Designing a minibinder against a Klebsiella/Raoultella DUF2971 protein

The site on this DUF2971 domain-containing protein, from the Klebsiella/Raoultella group, poses a problem of mixed chemistry. A helix presents phenylalanines, alanines and an isoleucine right beside several lysines, and the neighbouring loops and strands add both polar and nonpolar groups. A binder has to cover the greasy surface while leaving the charges next to it either solvated or paired. All structures and outcomes described here are computed predictions, and none comes from an experiment.

The target sequence is: MTATTDHECFTQPDTENISLWKYMDFTKFMALITYQKLYACRSDLFDDPYEGTYPRKIMKYIQELKEEEVEDNAKFARAIYDFNKKLRKATYISCWHANDFESAAMWDLYSKNDASVAIETTYSDLKNILPSEAMLGLVNYIDYDKEIFPMGNVFYAFTHKRKSFEHEREVRFLIQNLPIDKKITKWILIVL

The starting design, a minibinder of 63 residues in three helices, is: MSEREELLRSFQEKADQIEEMMESGDYDTEEIKEIYRELREDLKEMPVNTRFLIDSIDKILGV

Modelled complex:
Amino acid sequence: MTATTDHECFTQPDTENISLWKYMDFTKFMALITYQKLYACRSDLFDDPYEGTYPRKIMKYIQELKEEEVEDNAKFARAIYDFNKKLRKATYISCWHANDFESAAMWDLYSKNDASVAIETTYSDLKNILPSEAMLGLVNYIDYDKEIFPMGNVFYAFTHKRKSFEHEREVRFLIQNLPIDKKITKWILIVL
Amino acid sequence: MSEREELLRSFQEKADQIEEMMESGDYDTEEIKEIYRELREDLKEMPVNTRFLIDSIDKILGV
């Protein structure tokens, strides 16, 4: 089975032969080459405070939902929002970068975070090796002051980024999964 | 207590239970899946659009 790409949250490239790069530390690289397992980070554990944020209009609506004296339908919307935040602990993300060449800027950035290896593949190869539980697509770069996306699915917040980050040309796959060993972890290894 | 208030309370209790189980890691896989199945049924009754959340739960359940 191949990665899921026919999901509304996951934008597809015009061509699937684009090169993708992933930067990782040596331990994660050894897991890949020794055990054919690719790590993915739990979505609520990104250090970057911009990860998983919402456009201005949606943030305003979320703030209104937190008010005590709201209509019944707003109470349900608040409960759904709160539950979507809990689902982040069951959502794991792997981040890749589209580039024809290894990027000196991306390498400089990731080497400060203990990255020691950069690996290259293609969108089509990544799509074909991933299990169908992985949902794969491009990150959409939008103006958070002027544009919106729906808040009802946790995936939207992790498939959109501010336009100022568009130089990253990010590609992501997301998996919602329960750990087989019954212990929730900071990251998982995906068998390829 | 109205049917809507009962539905909301029931949903929130299951959501909190799932979070506690996930954080502790002390759960049986079928136990947590059954709670997700019950929570999925609550979502079907809600007066707001829950389709994408139901889809997410179906992925977790392996359906």

In the starting model, binder helix 1 runs along the target helix from K75 to K89. The binder loop after helix 2 lies over target F76 and I80, while helices 2 and 3 reach target F83 and L178. Each step makes replacements in the current lead, the best design up to that point, and is judged against it.

Step 1 combines E23S and P47M. Binder E23, in helix 1, forms a salt bridge with target K89, and P47, in the loop after helix 2, rests against target F76. Predicted affinity falls sharply. The variant cannot be placed on the target with confidence, so its contacts are unknown. Losing a charge pair and freeing a loop stiffened by proline are both plausible costs.

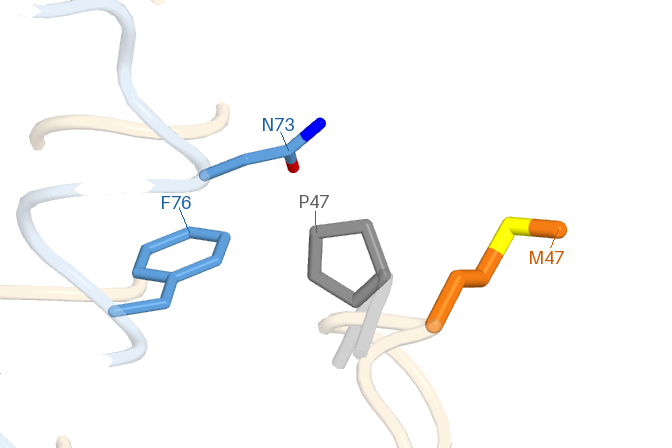
P47M beside target N73 and F76, with the old side chain in gray, the new one in orange and target residues in blue. The close-ups each come from a single predicted structure, whose polar contacts are dashed; some don't hold up in repeat predictions, and the text doesn't count them.

Step 2 makes the single replacement L8T in helix 1, where the leucine lies against target K75 and F76. Here predicted affinity falls. Threonine only grazes those residues and target A79, and a new salt bridge from binder E5 to target K75 does not make up the difference. The shorter, more polar side chain probably leaves the phenylalanine ring less well covered.

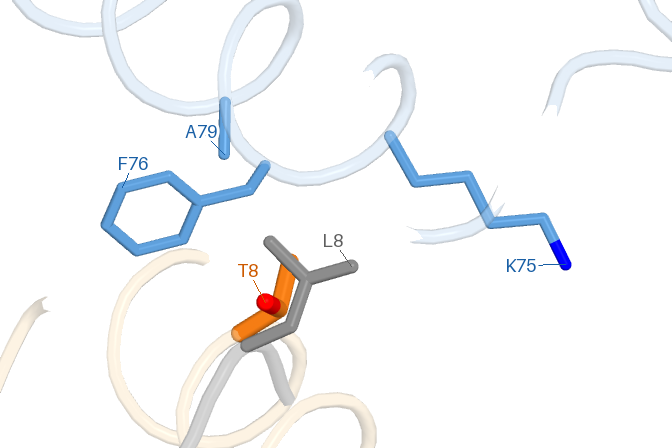
L8T with target K75, F76 and A79.

In step 3, A15L accompanies P47Q. The alanine, midway along helix 1, sits against target F83 and K86, and the proline meets target F76. The result is a steep fall in predicted affinity, with no dependable binding geometry. Leucine may be too large where the helices approach closely, though the loss of proline, shared with step 1, could be enough by itself.

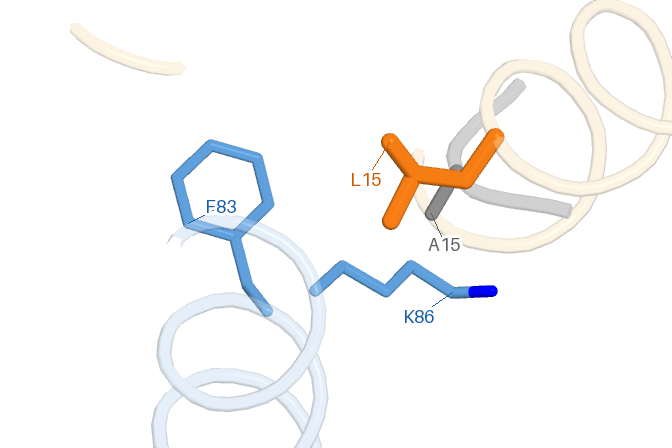
A15L with target F83 and K86.

Step 4 exchanges leucines for aromatics through L8Y and L53F. Binder L8 contacts target K75 and F76, while L53, in helix 3, nestles among target I80, F83 and L87. Predicted affinity falls a long way. The tyrosine keeps the old contacts and adds target A79, but the phenylalanine, though still on target I80, leaves F83 and L87 for N84 and G152. This suggests that the ring fits poorly in the leucine's hydrophobic niche, although the tyrosine may share the blame.

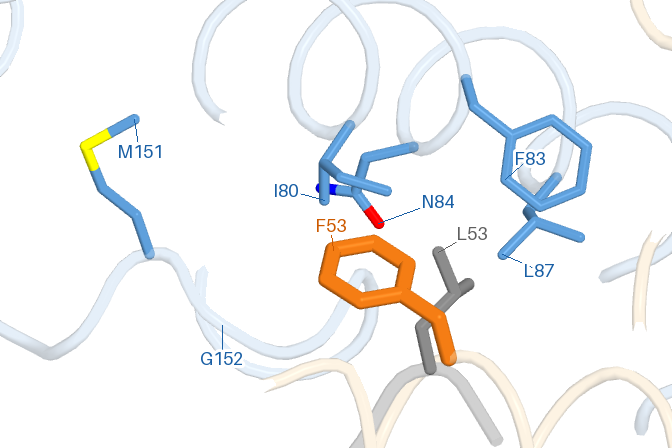
L53F among target I80, F83, N84, L87 and G152.

Both replacements in step 5, F11L and M22D, lie in helix 1. Binder F11 covers target A79 and F83, and M22 touches target K89, A90 and I184. A large fall in predicted affinity follows, and the model settles on no reliable complex. Leucine offers less surface than phenylalanine, and aspartate brings a charge that is costly to bury, so either could be responsible.

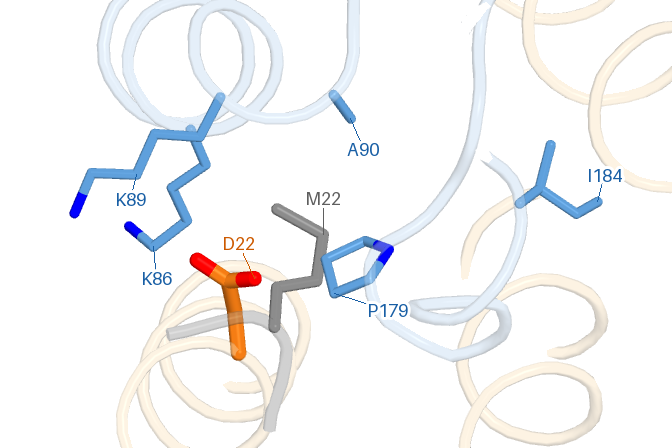
M22D near target K86, K89, A90 and I184.

Step 6 pairs Y27L with L39Y. The tyrosine, in the loop after helix 1, leans on target K182, and the leucine, in helix 2, on target F83. Predicted affinity falls heavily, and again the binder's placement is too uncertain to read. The loop may miss its flat ring, or the added bulk in helix 2 may crowd target F83.

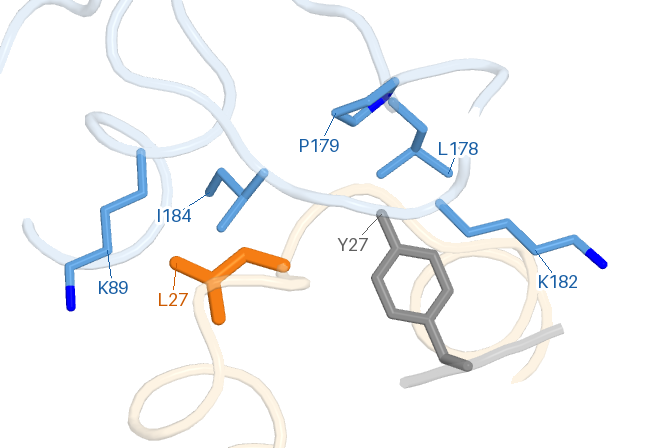
Y27L, with the variant laid onto the earlier design's pose, near target L178, P179 and K182.

Step 7 alters adjacent helix 2 residues, I32F and K33S, both of which contact target L178. Predicted affinity falls far below that of the starting design, which is still the current lead. Neither new side chain keeps a steady hold on the target, and the binder shifts. Binder Y27 leaves target K182, L53 leaves target I80, and S56 loses its hydrogen bond to target Q176. The original pair probably helps position the whole binder, with lysine contributing through its hydrocarbon stem.

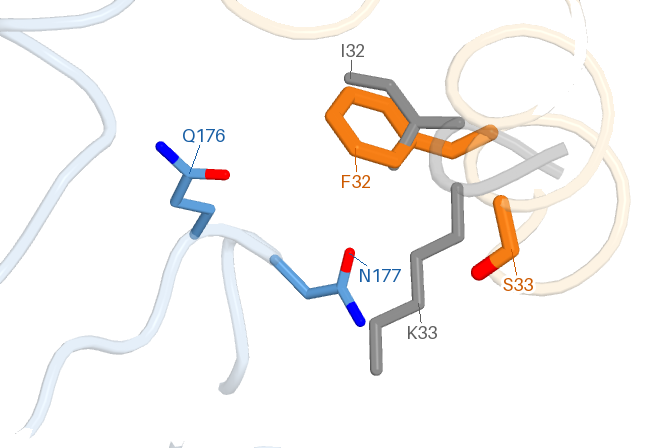
I32F and K33S, with the old binder laid onto the new pose, near target Q176 and N177.

Step 8 is V48I alone, in the loop after helix 2, where valine touches target N73 and F76. Predicted affinity rises, and this variant becomes the current lead. Isoleucine retains those neighbours and also reaches target A77 and I80. Its extra methylene appears to fill spare room along the hydrophobic face while preserving valine's branching near the backbone.

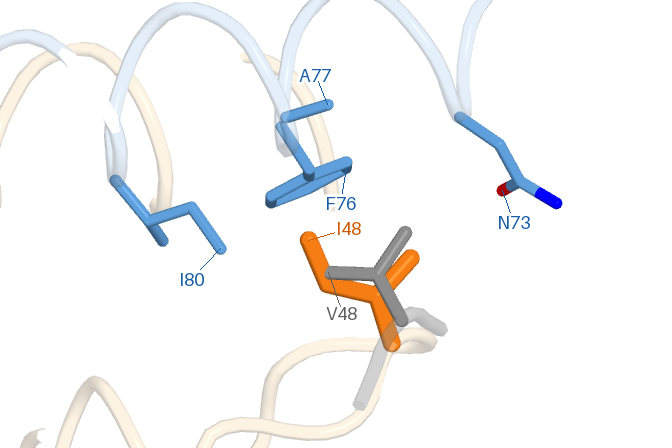
V48I with target N73, F76, A77 and I80.

Step 9 introduces D16K and F52N. Binder D16, in helix 1, pairs with target K86, and F52, in helix 3, lies against target E8 and N153. There is a large fall in predicted affinity. The lysine finds no lasting partner, and the asparagine merely brushes target N73. The binder moves, picking up some hydrophobic contacts but losing the salt bridges from its E19 and E23 to target K89. Repulsion from target K86 is a likely cause, though it cannot be separated from the loss of the ring.

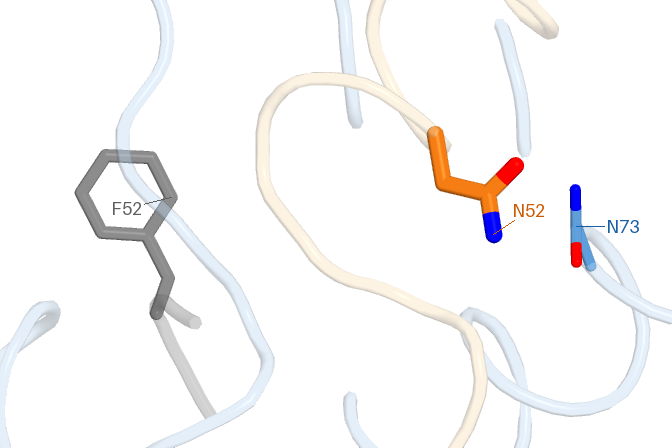
F52N, with the old binder laid onto the new pose, near target N73.

Step 10 tests Y27D by itself. In the current lead, this tyrosine lies along target K182 and also makes a backbone hydrogen bond with it. Predicted affinity falls sharply. Aspartate hardly reaches the lysine, and elsewhere binder I48 loses contact with target I80. An opposite charge is evidently no substitute here, probably because the position works by laying a broad surface against the lysine's hydrocarbon chain.

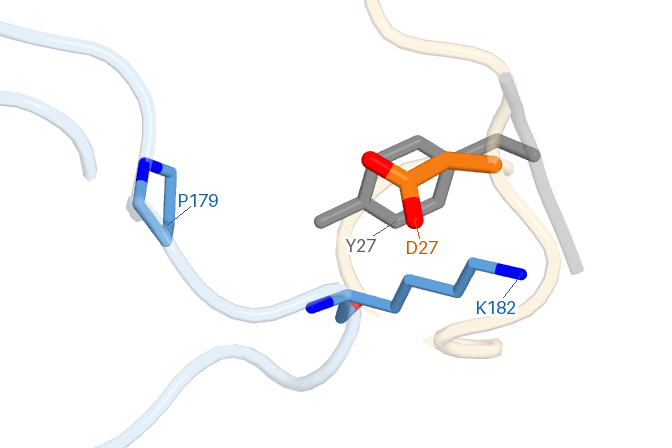
Y27D with target P179 and K182.

Step 11 joins E23R to I32F, changing the glutamate paired with target K89 and the isoleucine against target L178. Predicted affinity falls by a wide margin. Arginine forms no salt bridge and only skims target I184. The phenylalanine still meets target L178, but the binder is displaced, and its K33, I57 and I60 lose target L178, F83 and A90, respectively. Charge reversal and extra bulk may both contribute, and it is suggestive that both variants carrying I32F shift on the target.

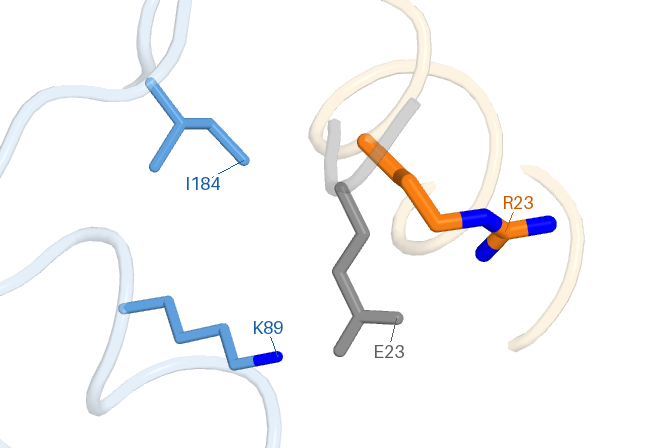
E23R with target K89 and I184.

Step 12 brings E19D and M46F. Binder E19, in helix 1, forms salt bridges with target K86 and K89, and M46, in the loop after helix 2, touches target F76. With this pair predicted affinity rises, and both replacements are carried forward. Aspartate keeps the salt bridges on a shorter side chain, while phenylalanine spans target F76 and I80. Fuller cover of the hydrophobic face is an appealing explanation, but a less flexible acid could help too.

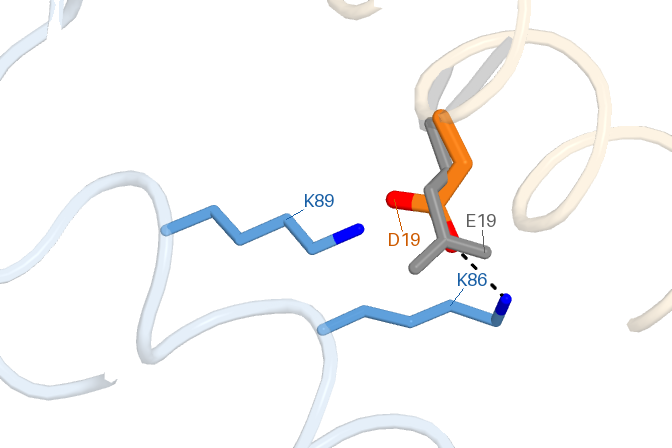
E19D with target K86 and K89.

Step 13 applies E23D and Y27W to the acid that pairs with target K89 and the ring that lies along target K182. Predicted affinity rises, making this the current lead. Aspartate preserves the salt bridge, and tryptophan keeps the lysine contact and backbone hydrogen bond while extending to target P179. Aromatic rings pack well against proline, which may explain the gain, although neither replacement is tested alone.

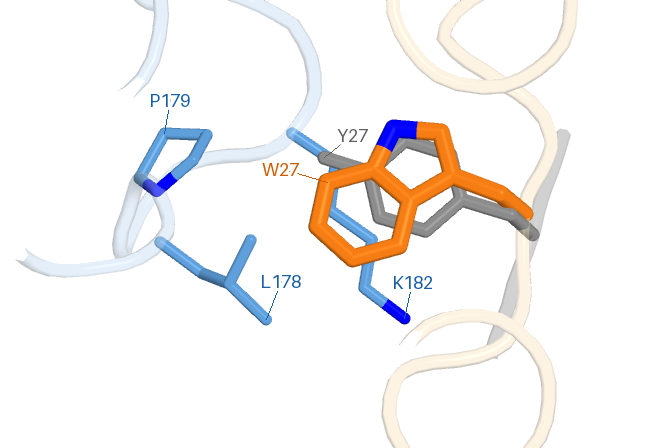
Y27W with target L178, P179 and K182.

Step 14 returns to helix 1 with F11W and M22I. Binder F11 covers target A79 and F83, and M22 now reaches target K89, L178 and P179. The outcome is a fall in predicted affinity. Tryptophan has the same partners as before, whereas isoleucine loses target L178. Binder Y36 picks up that leucine and Q12 gains target A79, but T50 and K59 lose target I80 and Q176, respectively. Methionine's flexible reach may be missed, or the larger ring may disturb the fit.

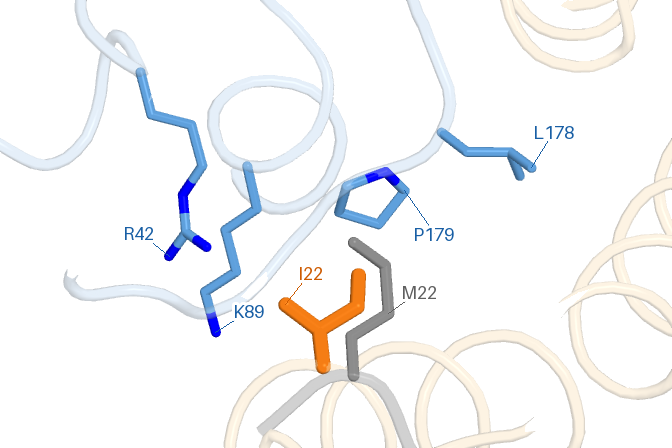
M22I among target R42, K89, L178 and P179.

Step 15 consists of G25E and K59S. The glycine, in the loop after helix 1, is only just in reach of target K182, and the lysine, in helix 3, lies across target M135 and Q176. Predicted affinity is about unchanged, so the current lead stays. Glutamate makes only glancing contact with target K182 and K183, as does serine with target Q176. Both positions seem peripheral, unless opposing effects cancel.

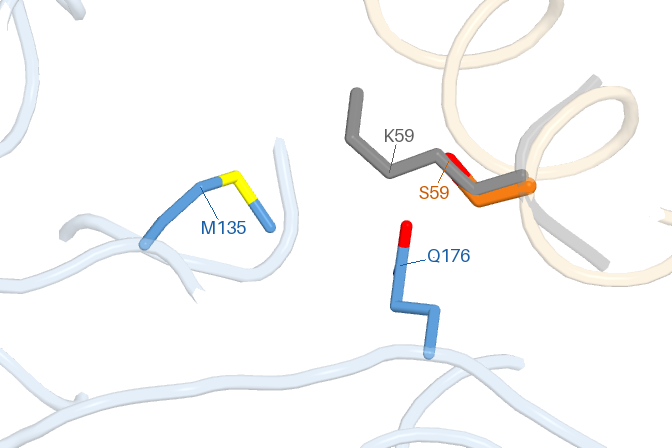
K59S with target M135 and Q176.

Step 16 replaces the same lysine, which contacts target M135 and Q176, through K59R alone. Predicted affinity holds roughly level, and the replacement is not kept. Arginine retains those contacts, adds target F155 and donates a hydrogen bond to target Q176. The richer contacts do not explain the flat result; perhaps the cost of ordering and desolvating the side chain offsets them.

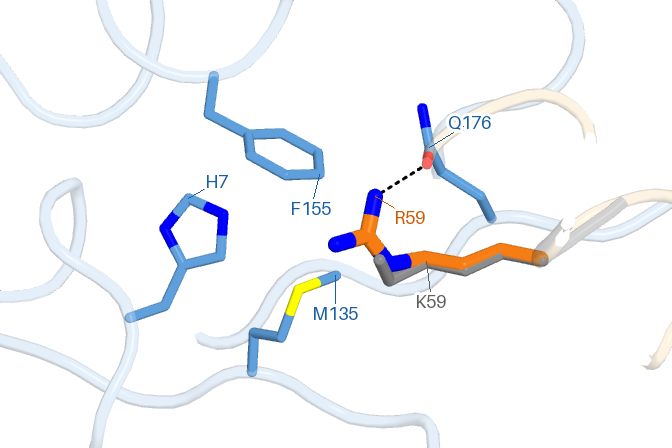
K59R among target H7, M135, F155 and Q176.

Step 17 couples D16A with Y36I. The aspartate pairs with target K86, while the tyrosine, in helix 2, lightly touches target F83, L87, A90 and L178. Predicted affinity falls steeply. Alanine has no stable contact, and isoleucine retains only a faint one with target L178. Binder D19 also loses its salt bridge to target K89, and new helix 3 contacts with target H7, E8 and F155 do not compensate. Together with step 9, this points to a need for the acid at position 16, though the tyrosine may also fill useful space.

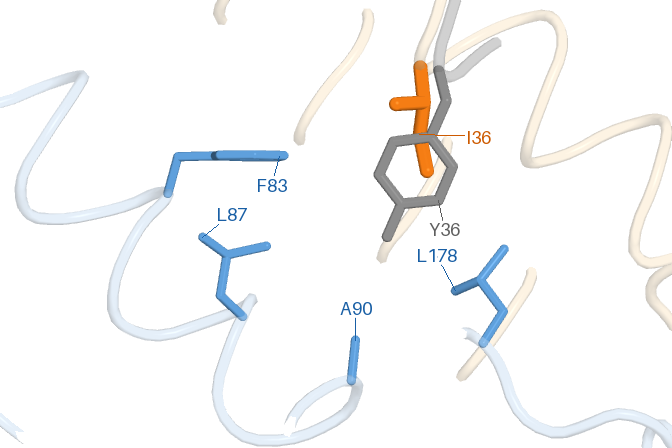
Y36I among target F83, L87, A90 and L178.

Step 18 makes G25T and W27F in the loop after helix 1. The glycine grazes target K182, and the tryptophan lies against target P179 and K182. Predicted affinity shows little change, and the current lead is retained. Threonine stays at the fringe, while phenylalanine keeps the proline contact and the backbone hydrogen bond but no longer presses against the lysine. A smaller aromatic ring therefore seems adequate in this setting.

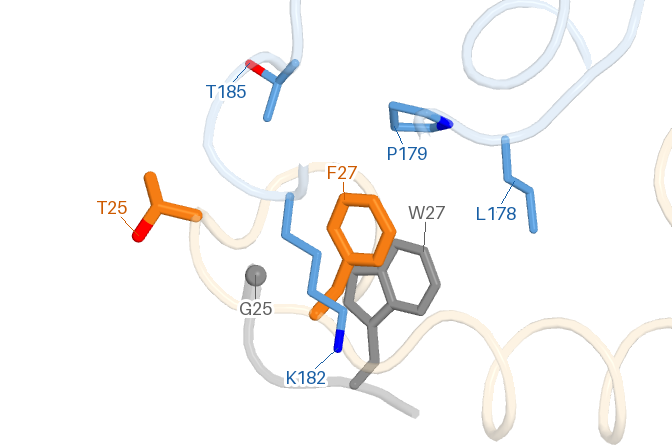
W27F and G25T near target L178, P179, K182 and T185.

The best design overall comes from step 13 and carries E19D, E23D, Y27W, M46F and V48I. Its predicted affinity is far above that of the starting design, and its interface is modelled with confidence.

Its sequence is: MSEREELLRSFQEKADQIDEMMDSGDWDTEEIKEIYRELREDLKEFPINTRFLIDSIDKILGV

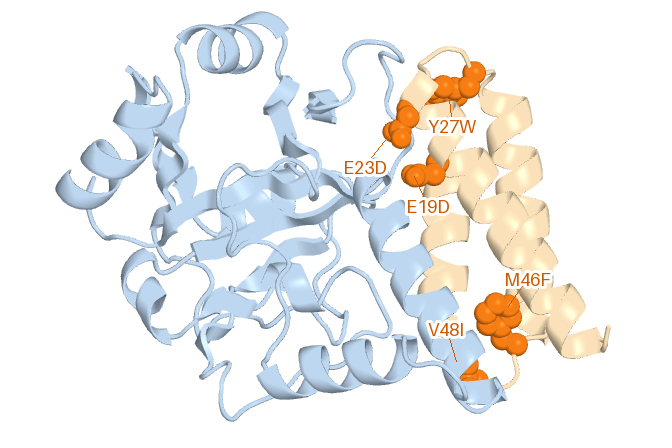
The whole final complex, with the target in pale blue, the binder in pale orange and the side chains that differ from the start as orange spheres.

The predictions favor close hydrophobic cover of target F76, A79, I80 and F83. Binder L8, F11 and a small A15 supply it from helix 1, F46, P47 and I48 from the loop after helix 2, and L39, L53 and I57 from the other helices. The cleanest evidence is for isoleucine over valine at position 48 and leucine over threonine at position 8. Beside this patch, the predictions favor acids at binder positions 16, 19 and 23, facing target K86 and K89, and aspartate serves at each. Against target L178, P179 and K182, they favor an aromatic ring at binder position 27, supported by M22, I32 and K33. Binder positions 25 and 59 tolerate the alternatives tried without clear benefit.

The predictions argue directly against an acid at binder position 27. With less certainty, because these replacements come in pairs, they also disfavor neutralizing or reversing the charge at binder positions 16 and 23, giving up P47, M22 or F52, and adding bulk at positions 15, 32, 39 or 53. Every predicted gain comes from conservative replacements that keep the charge pairs and extend nonpolar contact onto neighbouring target surface.